A methionine sits at the end of a helix on ribonuclease VapC from Solirubrobacterales, beside a patch of leucine, isoleucine and valine ringed by charged residues. That patch was the site for a 69-residue minibinder with three helices.

The target sequence: MKRLLFDTNVFVYAMGRPHPLREPCIALLEDLVRSELHGEVSADLLQEFCHQRHRQTRDRARAAADARDLADIVTVHDVTRADAHMGLDLYAESARLDPTDALFAATALRRGIDTIISADRAFEGIPGLRRVDPLDEPAVAALRDL

The starting binder: RRDFLKRIAFFLKHRFYSVYDLNPAGRRAFESVFRALDARIDSFAGLSDDELFDRVVSIFEDIYDRYRR

Every structure here, and every verdict on whether binding rose, fell or held, was computed rather than measured.

In the starting model, the binder's first helix laid F10, F11 and H14 across the patch, while K6 and K13 formed salt bridges with the target's D72 and D69. From the third helix, D50 and F53 met the target's R34. This design was the first reference, meaning the best design so far, from which each variant was made.

Swap in K to P at position 13, H to N at position 14 and D to G at position 54, and the result was a far weaker predicted binder, with no reliable pose. K13 had paired with the target's D69, and H14 had rested on its M15 and L29. Proline removes that charge and tends to break helices, making it a plausible culprit, though it was not tested alone.

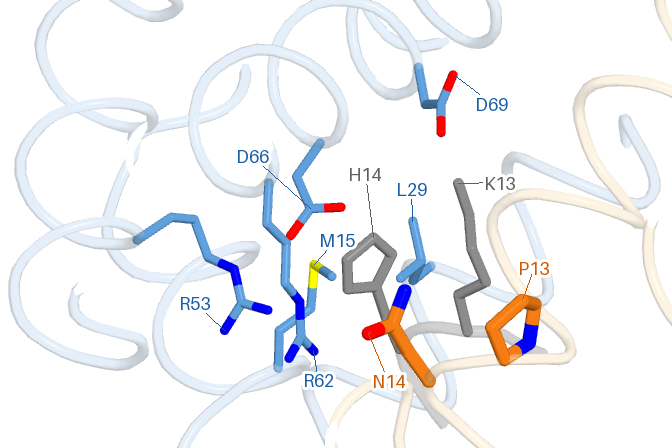
K to P at position 13 and H to N at position 14 near target M15, L29 and D69, with old side chains gray, new ones orange and target residues blue. Only one of the repeated predictions is pictured each time, with dashes for its possible hydrogen bonds; the discussion ignores those that don't recur across predictions.

The variant with F to D at position 10, F to Y at position 11 and F to A at position 53 lost much of its predicted strength and could not be placed with confidence. F10 had covered the target's L29, L70 and I73, where aspartate would probably be costly to bury. Alanine also removed the ring that had lain against the target's E30, V33 and R34.

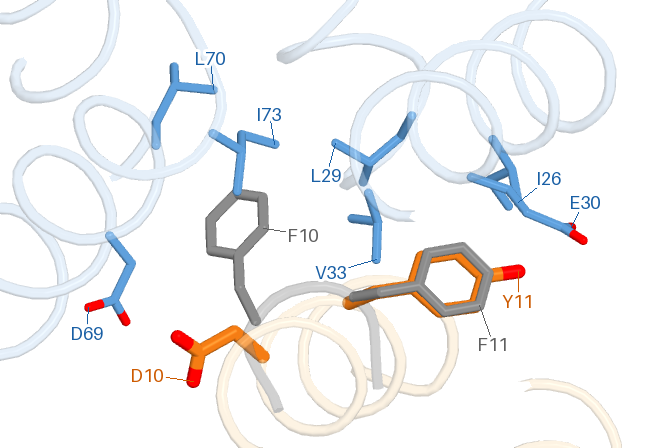
F to D at position 10 and F to Y at position 11, overlaid on the earlier pose, near target L29, E30, L70 and I73.

With I to L at position 8, F to G at position 11 and R to F at position 15, predicted binding was severely impaired. No dependable complex emerged. F11 had touched the target's I26, L29, E30 and V33, and glycine, which offers no side chain and loosens helices, may have left that surface bare.

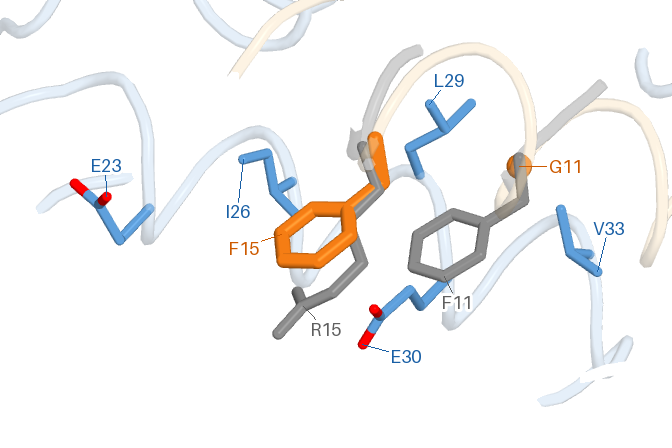
F to G at position 11 and R to F at position 15 near target E23, I26, L29 and E30.

Taken together, R to K at position 7, H to V at position 14 and S to L at position 18 appeared to favor binding in the model. K7 stayed against the target's V33 and I73 but lost arginine's hydrogen bond to the V33 backbone. V14 kept the target's M15 and L29 and added its A14, suggesting that a compact nonpolar side chain suited this spot. A backbone hydrogen bond to target R22 shifted from binder R15 to V14, and L18 made no lasting contact. All three mutations entered the reference.

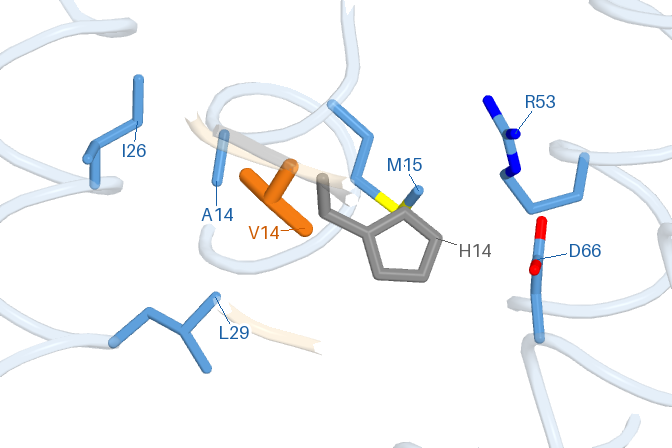
H to V at position 14 near target A14, M15 and L29.

Computationally, the binder carrying F to E at position 11, K to E at position 13 and D to E at positions 50 and 54 bound far less favorably than the reference. Its pose was unresolved. K13 had paired with the target's D66 and D69, which would likely repel glutamate, and position 11 traded a ring for an acid beside the target's acidic E30.

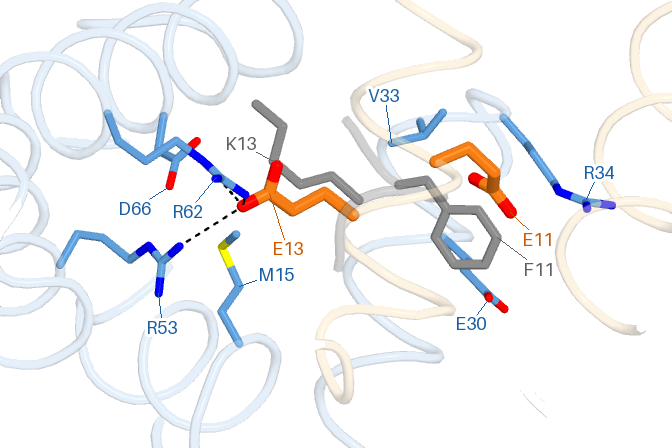
F to E at position 11 and K to E at position 13 near target M15, E30 and D66.

Swapping in K to R at position 13, V to H at position 14, Y to V at position 17 and A to D at position 36 gave a weaker predicted binder. R13 kept the bridge to target D69 but lost D66 and M15. H14 reached the target's R53 while giving up A14 and L29, and V17 only grazed target R22, where tyrosine had rested. Lost packing at positions 13 and 14 may explain the decline.

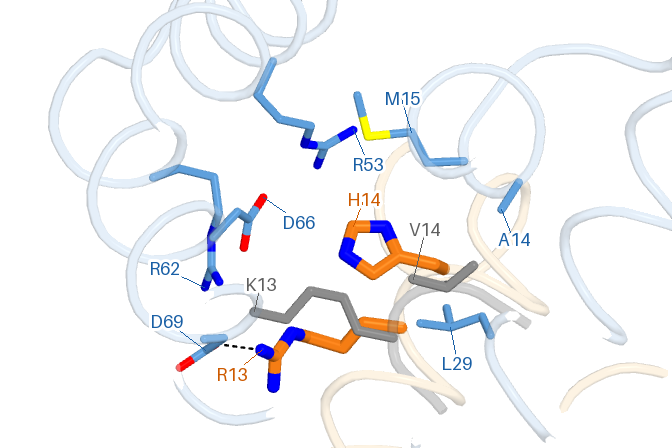
K to R at position 13 and V to H at position 14 near target M15, L29, D66 and D69.

The interaction made with D to W at position 54 kept about the predicted strength of the reference. On the third helix, a salt bridge to target R34 became packing against the same residue. Arginine can partner either an acid or an aromatic ring, so one contact may have compensated for the other. The reference kept D54.

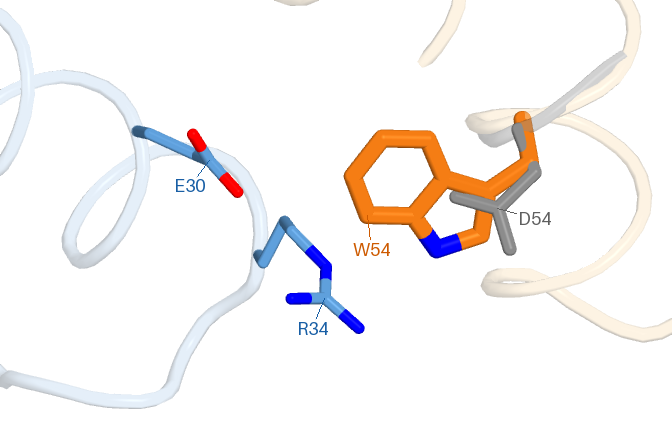
D to W at position 54 near target E30 and R34.

Under F to W at position 11, D to S at position 21 and D to N at positions 50 and 54, modelled binding was badly impaired, leaving no trustworthy pose. D21 had bridged to the target's R53 and R62, and D50 and D54 to its R34. Neutralizing all three acids could have done the harm, as could the bulk of tryptophan.

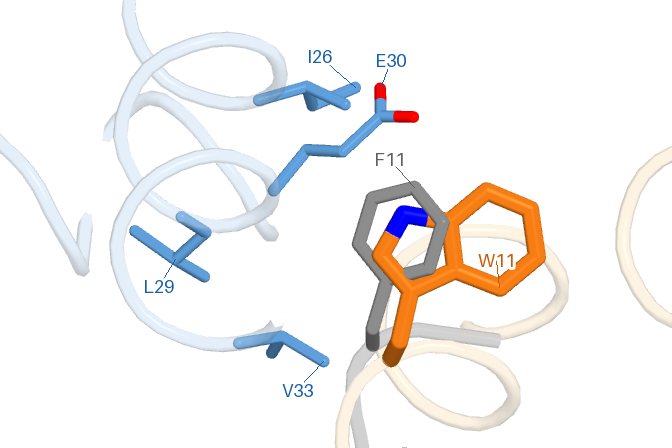
F to W at position 11 near target I26, L29, E30 and V33.

On its own, F to Y at position 11 was predicted to favor binding. The ring still lay against the target's L29 and E30, and although it lost I26 in this model, it gained a hydrogen bond to E30. Tyrosine's hydroxyl seems well suited to this border between greasy and charged surface. The mutation joined the reference, and its success suggests that the earlier variant containing it suffered from the changes at positions 10 and 53.

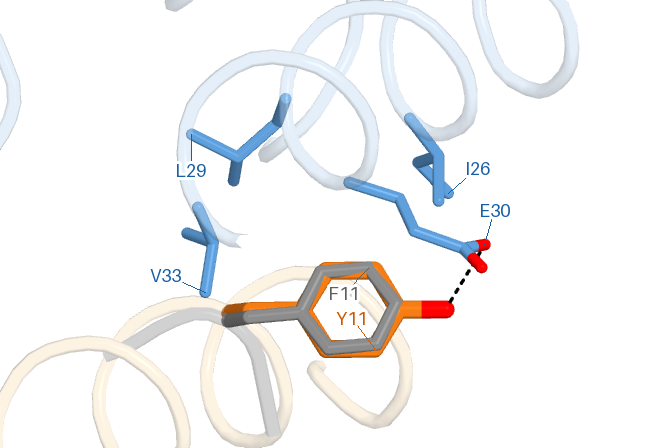
F to Y at position 11 near target I26, L29, E30 and V33.

In the calculations, a binder with I to Y at position 8, Y to H at position 11, K to F at position 13 and D to R at position 50 compared very unfavorably with the reference. It found no convincing placement. The tyrosine was gone, as were the charges that had paired with target D69 and R34, and the new arginine may have repelled R34.

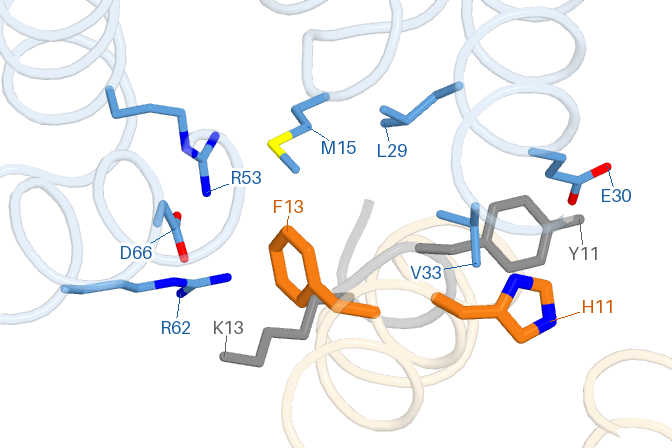
Y to H at position 11 and K to F at position 13 near target M15, L29, E30 and D66.

With F to Y at positions 4 and 44, L to A at position 12 and D to L at position 65 swapped in, the design ended up a stronger predicted binder. Y4 touched the target's V33 just as phenylalanine had, and the other three positions made no consistent contact, so the contacts do not explain the gain. All four were carried forward.

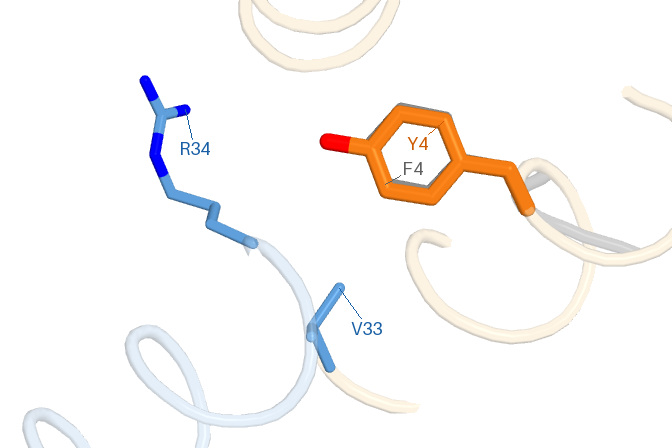
F to Y at position 4 near target V33 and R34.

The interaction with R to F at position 27 lost predicted strength against the reference. R27, on the second helix, had leaned against the target's R62 despite their shared positive charge. Phenylalanine hardly reached it, and binder Y17 also lost its contact with target R22. The lost packing apparently outweighed any relief from repulsion.

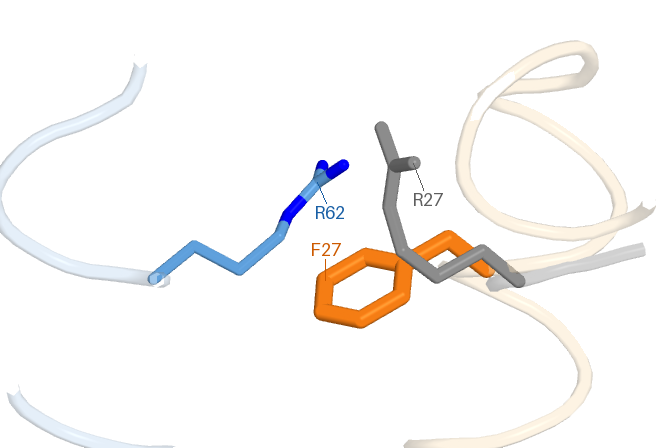
R to F at position 27 near target R62.

Predicted binding improved with F to Y at position 16, Y to V at position 17 and R to E at position 28. Position 17 switched from the target's R22 to M15, a natural partner for valine, while the other two had no regular target contact. The same valine had appeared in a weaker variant, so its value may depend on its neighbors, or the gain may have come from the other mutations. This became the reference.

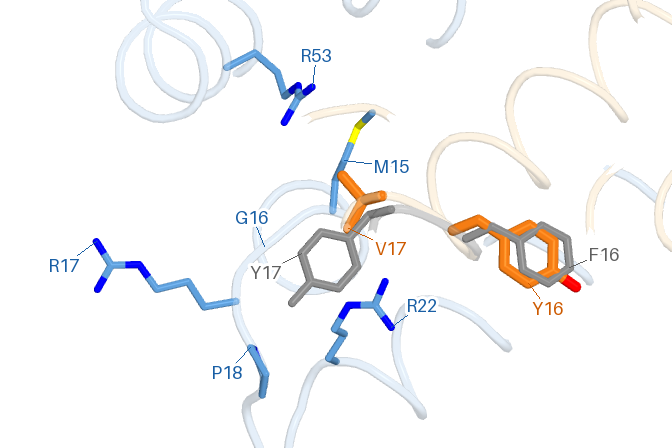
F to Y at position 16 and Y to V at position 17 near target M15, G16 and R22.

As a set, F to H at position 10, V to W at position 17 and F to Y at position 53 appeared to strongly disfavor binding in the model, and the pose became uncertain. F10 had by now spanned the target's M15, L29, D66, D69, L70 and I73. Smaller, more polar histidine probably filled that space poorly, though the two larger substitutions may also have interfered.

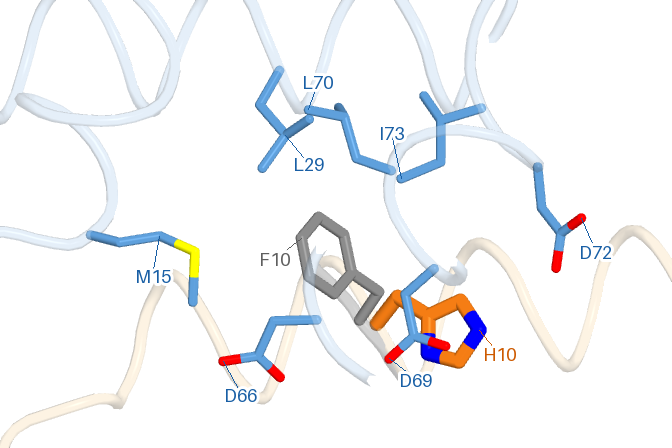
F to H at position 10 near target M15, L29, L70 and I73.

Computationally, the binder carrying I to V at position 8, F to Y at position 10 and V to I at position 17 bound less favorably than the reference. Y10 gained a hydrogen bond to the backbone of target D66 but lost contact with M15. Contacts at the other two positions were unchanged, hinting that a hydroxyl was unwelcome in this largely nonpolar spot even with a bonding partner.

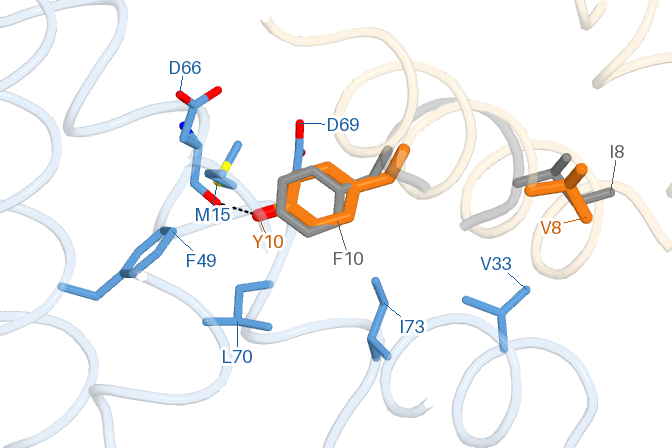
I to V at position 8 and F to Y at position 10 near target M15, V33, D66 and L70.

Swapping in K to D at position 7, Y to A at position 11, D to N at position 21 and D to G at position 54 left a much weaker predicted binder with no settled pose. K7 had covered the target's V33 and I73, Y11 had bonded to its E30, and the two acids had paired with its arginines. Losses across the whole interface probably added up.

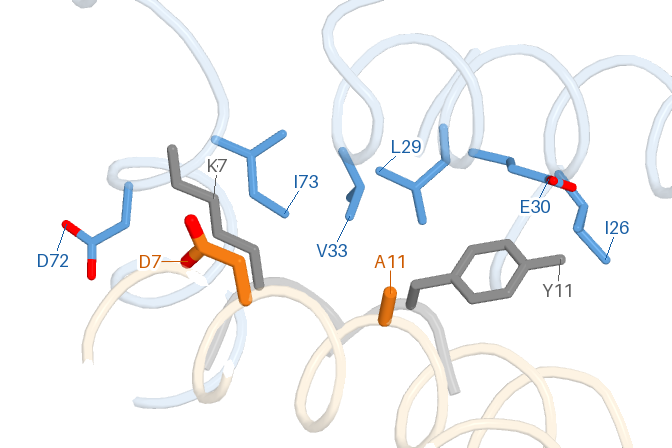
K to D at position 7 and Y to A at position 11, overlaid on the earlier pose, near target E30, V33, D72 and I73.

The variant with I to F at position 8, R to H at position 15 and D to E at positions 21 and 54 lost a great deal of predicted strength, and its placement was unreliable. In the reference, I8 had only brushed target V33, R15's backbone had bonded to target R22, and both aspartates had formed salt bridges. Glutamate keeps the charge, so its extra reach, crowding at position 8 or the loss of arginine might be responsible.

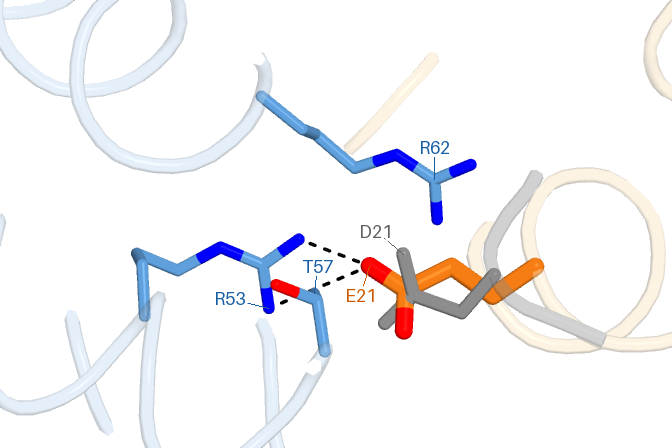
D to E at position 21 near target R53, T57 and R62.

The best design overall was therefore the reference completed by the mutations at positions 16, 17 and 28, and it was predicted to bind far better than the start. It carried Y4, K7, Y11, A12, V14, Y16, V17, L18, E28, Y44 and L65.

Its sequence: RRDYLKKIAFYAKVRYVLVYDLNPAGREAFESVFRALDARIDSYAGLSDDELFDRVVSIFEDIYLRYRR

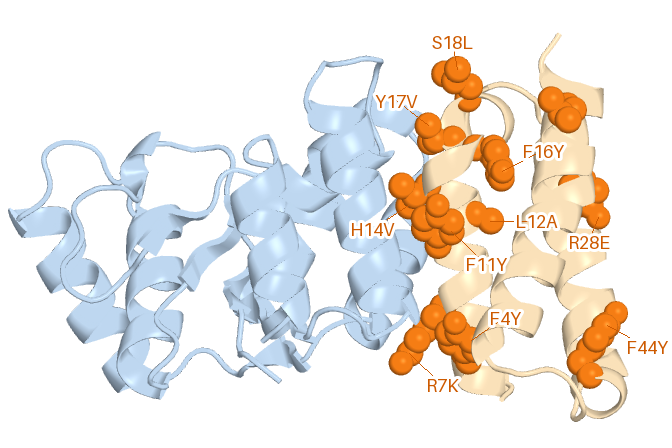
The final complex, with the target pale blue, the binder pale orange and side chains that differ from the start as orange spheres.

For this target, the predictions favored a first helix that covered the nonpolar patch: phenylalanine at position 10 against target L29, L70 and I73, tyrosine at 11 bonding to target E30, and compact valines at 14 and 17 around target M15. Of these, only the tyrosine was tested alone. Around that core, they favored lysine at 13 for the target's D66 and D69, aspartate at 21 for its R53 and R62, and aspartate at 50 with phenylalanine at 53 for its R34. Position 54 accepted aspartate or tryptophan, while 27 preferred arginine to phenylalanine. The changes to avoid, judging from combined mutations, were polar groups at position 10, losing the ring at 11, proline or glycine in the first helix, and neutralizing or reversing several rim charges at once.